A tryptophan on one of the target's helices was the most distinctive residue of this site, lying among small and aliphatic side chains, two arginines and a loop with consecutive prolines. The target was a bacterial PIN domain-containing protein, and the binder was a 69-residue minibinder that met it with two helices.

Target sequence: MTVTLVDTGPLVAAIDRGERHHPWARAQLAALLPPLFTCEAVLAEAAYLLRSAGGTGDELFTWLQRGALRVDFSVQGEHEEVGRLFRKYAPRMDFADACMVRMSEKWRDVVVLTLDRDFHFYRRHGRKVIPLLMPG

Starting binder: MSEEEKELAIKIIKKISKNLFELTTDGGKFSSGEIAEKIEEFVEIYKEFEEKPSEKILKKLQKLLEKVS

Co-folded model of the target and the binder:
């Protein structure tokens, strides 16, 4: 079973109708098997961006309550490996990216849903390409 | 299980996934707890399908599709 990890860009795009990739993000979320996994760093970024765009961000909590999104990731528990990734790819990799790359290492079959082309450069397990779902 | 039955099961899986996503957004006739239970049921049936496709699993998928349609 392939696990889907969802990054900030697609979450915001799926909720905010004004986003360039809104139709694509909605279609992906509708086609992917629930739950989609994410982390608190991504949720914090998405909440900030949604409010900055004039929305409430309530959909994030509704999707958590209804089981569409799930957070099982603990930075406290994973800090050693997250920190190593964060330093390895400094200064380009931000904190949420480091969490997402670390999450991709916790499943054999994983795909990352993202709008950030920098994920083409990041590696999981040191040298492995991270499978991605991106527009275009 | 025939290839035709496998193709039907895949189509039903895609429709269930789409309907569940719409319910997570709109809610419709279900409470949040009911939607979460349906998602858990779907994940379990899908795991069984990946492990061993069968007519029994296809019938489970058809019944779930009826519930979320």
């Amino acid at each position: 079973m392939t696990v889907t990890l969802v990054d900030t860009g697609p979450l915001v795009a799926a909720i905010d109708r004004g986003e360039r990739h809104h139709p694509w993000a909605r279609a992906q979320l509708a086609a992917l098997l629930p739950p989609l996994f994410t982390c608190e760093a991504v949720l914090a970024e998405a909440a900030y961006l949604l409010r900055s765009a004039g929305g409430t961000g309530d959909e994030l909590f509704t999707w958590l309550q209804r089981g569409a999104l799930r957070v099982d990731f603990s930075v406290q528990g994973e800090h050693e490996e997250v920190g190593r990734l964060f330093r390895k790819y400094a200064p380009r990799m931000d904190f949420a990216d480091a969490c997402m790359v670390r999450m991709s290492e916790k499943w054999r079959d994983v795909v990352v849903l993202t709008l950030d082309r920098d994920f083409h450069f990041y590696r999981r397990h040191g040298r492995k390409v991270i499978p991605l779902l991106m527009p275009g | 299980m025939s290839e035709e039955e496998k193709e039907l099961a895949i189509k039903i899986i895609k429709k269930i996934s789409k309907n569940l996503f719409e319910l997570t957004t709109d809610g419709g006739k279900f409470s949040s707890g009911e939607i979460a239970e349906k998602i858990e049921e779907f994940v379990e049936i899908y795991k069984e399908f990946e492990e061993k496709p069968s007519e029994k699993i296809l019938k489970k998928l058809q019944k779930l599709l009826e519930k979320v349609s």

All structures and effects described here came from computational prediction, and none was measured. Each mutant was built from, and compared with, the reference: the leading design at that point.

## Ser32 to Trp

Changing the binder's Ser32 to Trp gave a mutant that underperformed the starting design in silico. The serine, on the second helix, had rested against the target's Gln65 and Arg66 and hydrogen-bonded to both. The mutant could not be placed on the target reliably, so its contacts offered no explanation, though a bulky ring may have suited this polar spot poorly. Ser32 stayed.

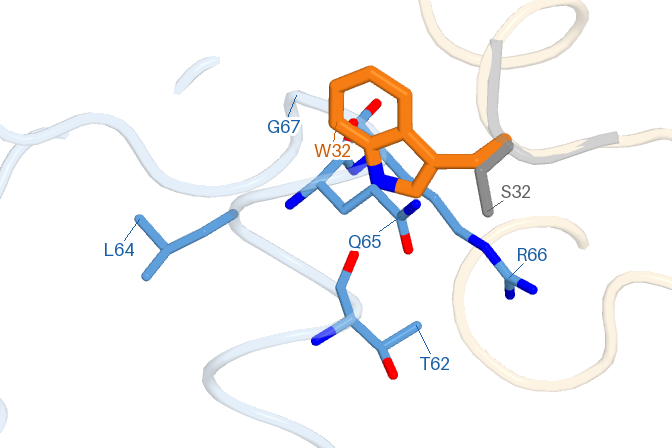
Ser32 to Trp, laid onto the earlier design's pose near target Gln65 and Arg66, with the old side chain gray, the new one orange and target residues blue. Only one of the repeated predictions is pictured each time, with dashes for its possible hydrogen bonds; the text counts only contacts that most of the models share.

## Lys47 to Arg

With Lys47 changed to Arg, the mutant ran level with the reference in silico. Both side chains lay against the target's Met1 from the binder's second helix. Exchanging one long, positive residue for another left that contact intact, and the reference was unchanged.

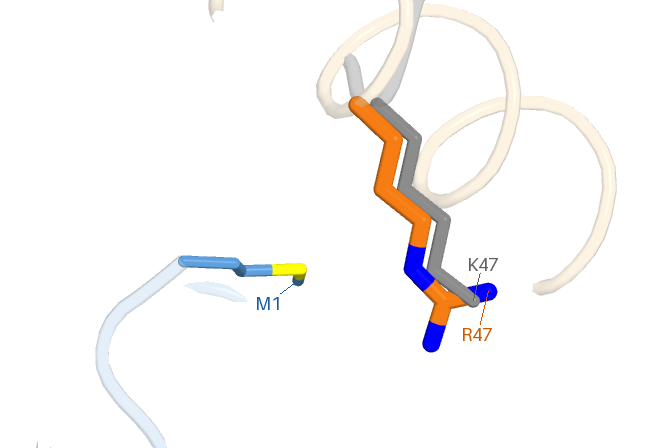
Lys47 to Arg, with target Met1.

## Phe21 to Trp

The mutation of Phe21 to Trp, on the first helix, outperformed the reference by a wide margin in silico. Phenylalanine had touched the target's Arg26, Leu29, Ala30 and Trp63. Tryptophan kept Leu29 and Trp63, reached Pro34, Leu36 and Ala68, and hydrogen-bonded to the backbone of Leu29 and Leu32. Its larger ring probably filled this hydrophobic patch better, while its ring NH offered a donor that phenylalanine lacks.

Nearby, the binder's Ser17 and Lys18 lost their hydrogen bonds to target Ala30, while its Ala36 gained a backbone hydrogen bond with target Arg66. This mutant became the reference.

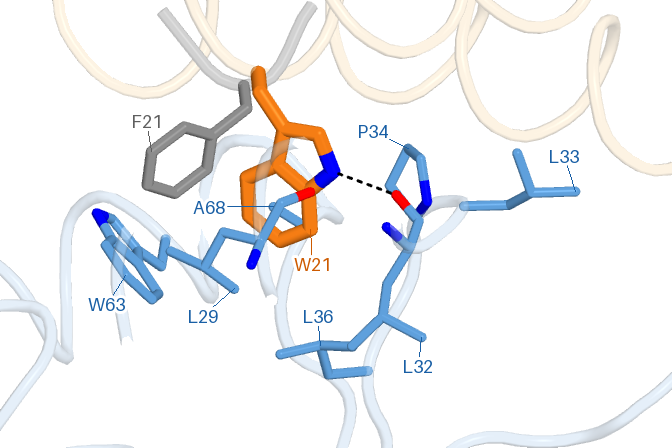
Phe21 to Trp, with target Leu29, Leu32, Pro34, Leu36, Trp63 and Ala68.

## Thr24 to Ile

Replacing Thr24 with Ile produced a mutant that outperformed the reference in silico. This first-helix position kept its contacts with the target's Trp63 and Ala68 and its backbone hydrogen bond to Arg66, and now also reached Pro34. Isoleucine branches like threonine but is larger and has no hydroxyl, which plausibly suited these nonpolar neighbours. Ile24 was carried forward with Trp21.

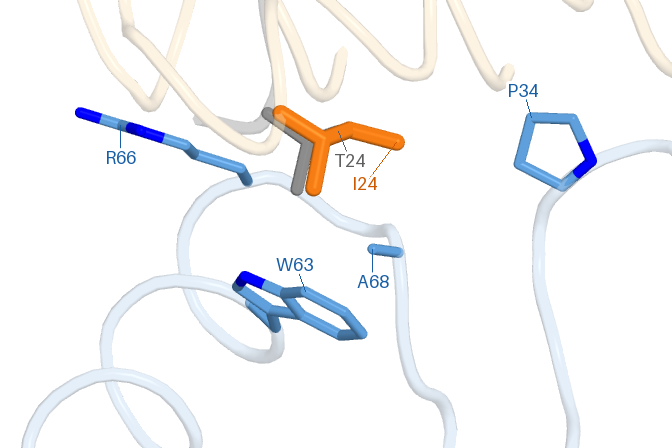
Thr24 to Ile, with target Pro34, Trp63, Arg66 and Ala68.

## Ser17 to Lys and Ser32 to Asp

Together, Ser17 to Lys and Ser32 to Asp greatly outperformed the reference in silico. On the first helix, Ser17 had hydrogen-bonded to the backbone of target Leu32; lysine bonded to that of Ala31 instead and laid its long chain against Leu32 and Leu33. On the second helix, Asp32 stayed against target Gln65 and Arg66, and a salt bridge with the arginine replaced serine's hydrogen bond.

Both changes made chemical sense, but this mutant could not apportion the credit. Both were kept, so the reference now carried Lys17, Trp21, Ile24 and Asp32.

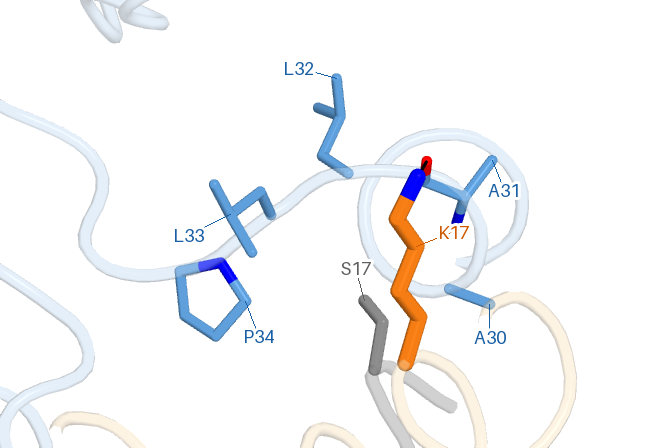
Ser17 to Lys, with target Ala31, Leu32 and Leu33.

## Trp21 to Val

In silico, Trp21 to Val underperformed the reference badly. Valine touched only the target's Leu29 and Ala30, giving up the backbone hydrogen bonds and the reach to Pro34, Leu36, Trp63 and Ala68. The binder's Lys17 also came away from target Leu32 and Leu33. Hydrophobicity without size was apparently not enough, and Trp21 remained.

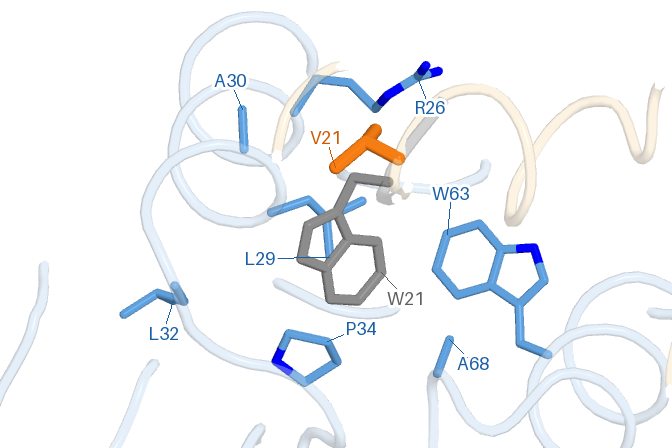
Trp21 to Val, with target Leu29, Ala30, Pro34, Trp63 and Ala68.

## Lys17 to Ala

Shortening Lys17 to Ala left the mutant underperforming the reference in silico. Alanine still touched the target's Leu33 but lost both the contact with Leu32 and the hydrogen bond to Ala31. A methyl group probably covered too little of this stretch. The result suggested that lysine contributed in its own right, and it was retained.

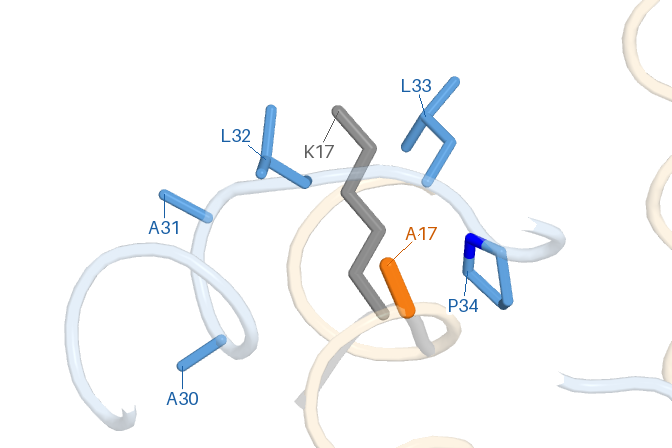
Lys17 to Ala, with target Ala31, Leu32 and Leu33.

## Ile39 to Met and Phe42 to Trp

The second-helix pair Ile39 to Met and Phe42 to Trp underperformed heavily in silico. Methionine kept isoleucine's contacts with the target's Pro34 and Gly67. Tryptophan kept phenylalanine's contact with Leu33, added Pro34 and hydrogen-bonded to its backbone.

Elsewhere, however, the binder's Trp21 lost target Ala30 and Trp63, and its Ala36 lost the backbone bond with Arg66. The local gains may have disturbed the wider fit, though neither mutation could be blamed alone. Both were dropped.

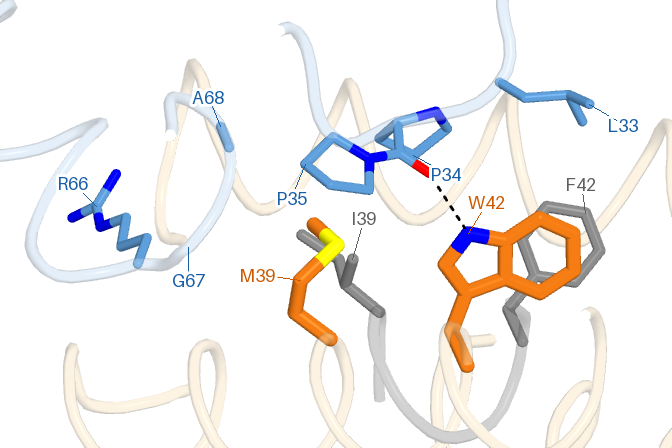
Ile39 to Met and Phe42 to Trp, with target Leu33, Pro34 and Gly67.

## Lys17 to Ile

A mutant carrying Lys17 to Ile roughly matched the reference in silico. Isoleucine rested against the target's Ala31 and Leu32, without lysine's hydrogen bond or its contact with Leu33. Neither that bond nor a positive charge therefore seemed essential, as suitable nonpolar contact could apparently stand in. The reference kept its lysine.

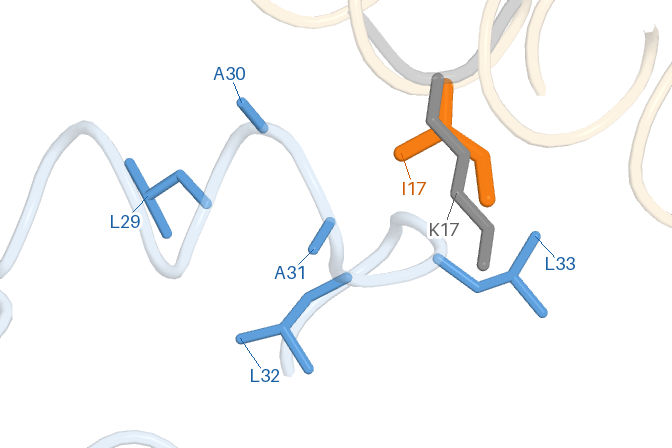
Lys17 to Ile, with target Ala31, Leu32 and Leu33.

## Leu23 to Ile

Leu23 to Ile made no appreciable difference in silico. This first-helix residue had hydrogen-bonded to the target's Arg66 through its backbone, whereas isoleucine only grazed the arginine. The binder's Lys18 gained a backbone bond with target Ala30, and its Ile39 reached Ala68, which may have compensated. The mutation was not adopted.

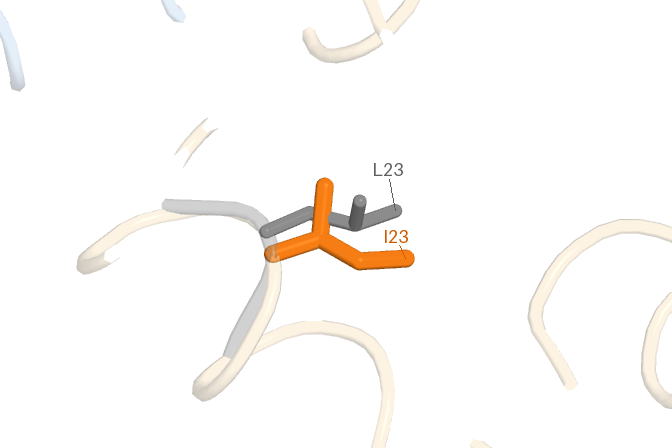
Leu23 to Ile, with no target residue near enough to be drawn.

## Lys17 to Leu

The Lys17 to Leu mutant underperformed the reference in silico. Leucine touched the target's Ala30, Ala31 and Leu32, but lacked the hydrogen bond to Ala31 and the contact with Leu33. Isoleucine had lost the same interactions without penalty, so the contacts did not explain the difference; side-chain shape may have mattered. Lys17 stayed.

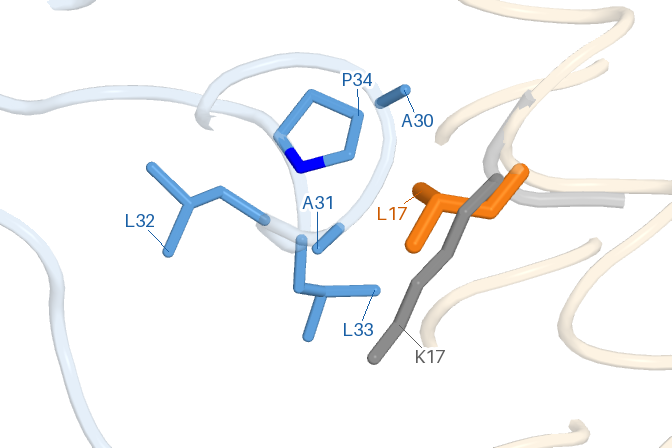
Lys17 to Leu, with target Ala30, Ala31, Leu32 and Leu33.

## Lys17 to Trp

When Lys17 was changed to Trp, the mutant underperformed by a large margin in silico. The ring looked well engaged, touching the target's Ala31, Leu32 and Leu33 and hydrogen-bonding to the backbone of Leu32 in place of Ala31. Yet the binder's Trp21 and Thr25 both lost target Trp63, and Trp21 also lost Ala30. Bulk at position 17 probably displaced the helix further along. The mutant was set aside.

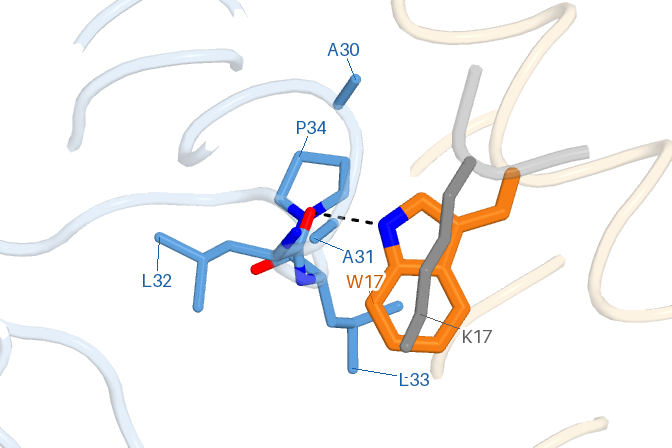
Lys17 to Trp, with target Ala31, Leu32 and Leu33.

## Ile39 to Gln

Ile39 to Gln sharply underperformed the reference in silico. Glutamine stayed against the target's Pro34 and hydrogen-bonded to its backbone, but lost Gly67, and the backbone bond between binder Ala36 and target Arg66 disappeared. A compact, branched hydrophobe seemed to fit between these loop residues better than a longer, flexible chain, even one that added a hydrogen bond. Ile39 was retained.

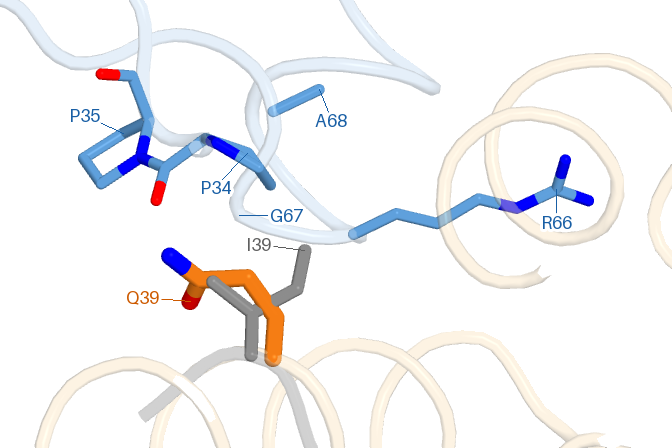
Ile39 to Gln, with target Pro34, Arg66 and Gly67.

## Ile39 to Met and Phe42 to Tyr

Combining Ile39 to Met with Phe42 to Tyr gave a mutant that underperformed severely in silico. Methionine held the target's Pro34 but lost Gly67, while tyrosine added Pro34 to the existing Leu33 contact. On the other helix, the binder's Lys17 lost target Leu32 and Leu33, and its Trp21 lost Ala30. Met39 was common to this mutant and the Trp42 one, but it was never tested alone, so the cause remained open. Neither mutation was kept.

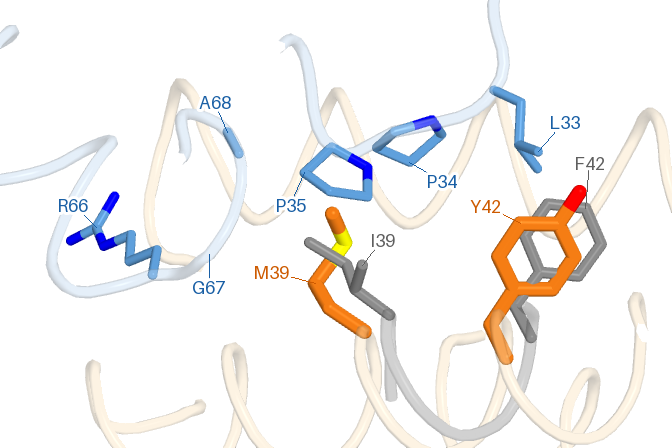
Ile39 to Met and Phe42 to Tyr, with target Leu33, Pro34 and Gly67.

## Thr25 to Val

The mutation of Thr25 to Val came out on a par with the reference in silico. Threonine, on the first helix, had touched the target's Arg26 and Trp63; the similarly shaped valine touched only Arg26. Neither the hydroxyl nor this particular contact with Trp63 appeared to matter much, and the reference stood.

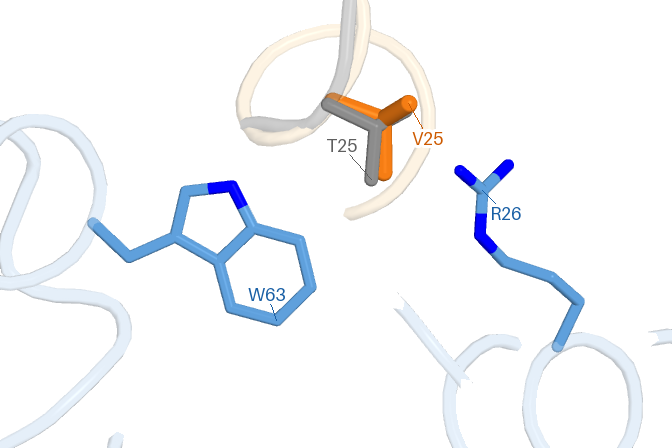
Thr25 to Val, with target Arg26 and Trp63.

## Leu20 to Met and Asp32 to Trp

Leu20 to Met with Asp32 to Trp strongly underperformed the reference in silico. At position 20, on the first helix, both residues merely brushed the target's Pro34. Trp32 still lay against target Gln65 and Arg66 but could not form aspartate's salt bridge. That loss was the likelier cause, especially as tryptophan had already fared poorly here, although a contribution from Met20 could not be excluded. Both mutations were discarded.

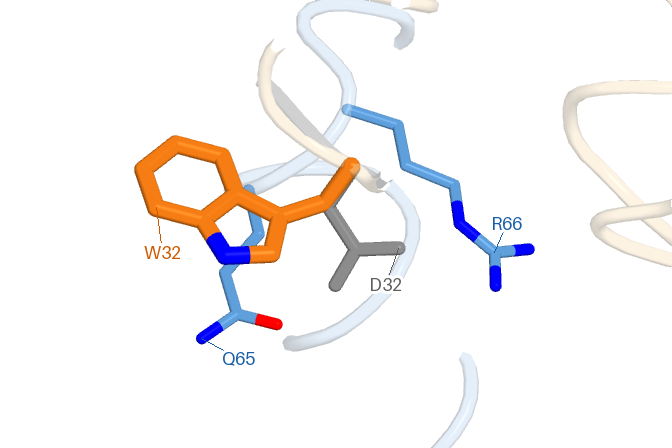
Asp32 to Trp, with target Gln65 and Arg66.

## Trp21 to Glu

Changing Trp21 to Glu made the mutant underperform drastically in silico. Glutamate formed a salt bridge with the target's Arg26 and touched Leu29 and Ala30, but abandoned Pro34, Leu36, Trp63, Ala68 and the backbone hydrogen bonds. As with valine, the binder's Lys17 lost target Leu32 and Leu33. A charge pair apparently could not replace a ring spanning the hydrophobic patch, so Trp21 stayed.

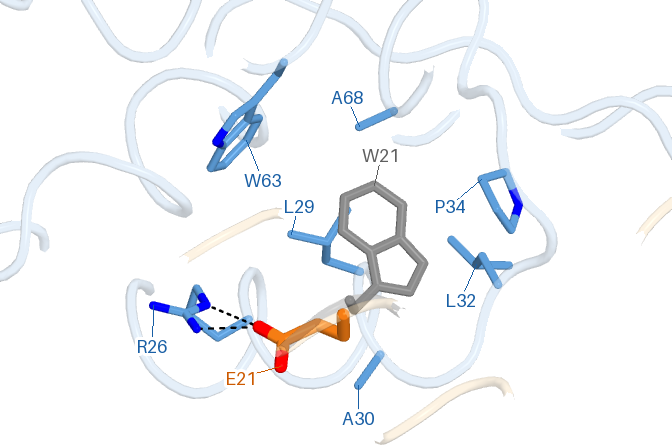
Trp21 to Glu, with target Arg26, Leu29, Ala30 and Trp63.

## Lys17 to Ala and Lys18 to Leu

The mutant with Lys17 to Ala and Lys18 to Leu underperformed the reference in silico. Alanine again touched only the target's Leu33, losing Ala31 and Leu32. Leu18 settled against target Ala30, which lysine had scarcely reached. The outcome resembled that of Ala17 alone, so the added contact apparently did not make up the loss. Neither mutation was carried forward.

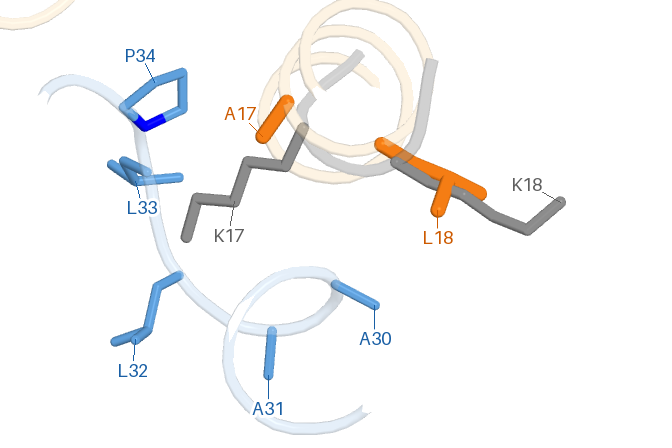
Lys17 to Ala and Lys18 to Leu, with target Ala30, Ala31, Leu32 and Leu33.

## What the predictions favored

The best design overall combined Ser17 to Lys, Phe21 to Trp, Thr24 to Ile and Ser32 to Asp. It far outperformed the starting binder in silico, and its interface was predicted with confidence.

Final binder: MSEEEKELAIKIIKKIKKNLWELITDGGKFSDGEIAEKIEEFVEIYKEFEEKPSEKILKKLQKLLEKVS

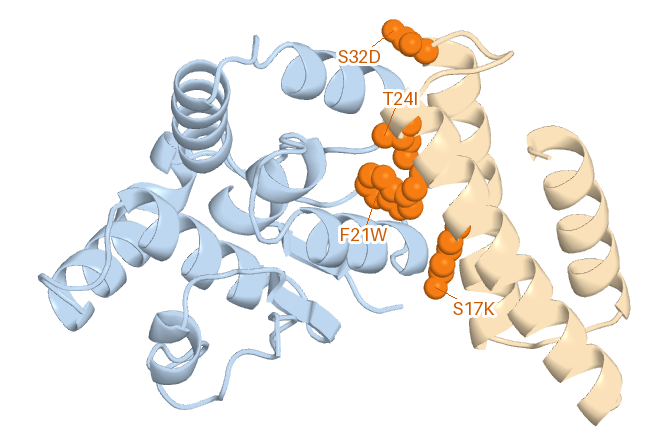
The whole final complex, with the target pale blue, the binder pale orange and the side chains that differ from the start as orange spheres.

Above all, the predictions favored tryptophan at binder position 21, where it covered the target's Leu29, Ala30, Pro34, Leu36, Trp63 and Ala68 and hydrogen-bonded to exposed backbone. Beside it, position 24 favored the nonpolar isoleucine against target Trp63 and Ala68. Position 17 suited lysine or isoleucine along the target's Ala31 to Leu33 stretch.

On the second helix, the favored design had a small acidic residue at 32 facing target Arg66, although aspartate's benefit was never isolated. It kept isoleucine at 39 against target Pro34 and Gly67, and phenylalanine at 42 against Leu33. The binder's Val43, Tyr46, Lys47 and Glu50 met target Met1, a region that was hardly probed. Conservative exchanges were tolerated at binder positions 23, 25 and 47.

The predictions argued against small or charged replacements at 21, tryptophan at 17 or 32, alanine or leucine at 17, glutamine at 39, and methionine at 39 paired with a larger ring at 42. A new hydrogen bond or salt bridge was not worth having when it came with a poorer fit across the rest of the interface.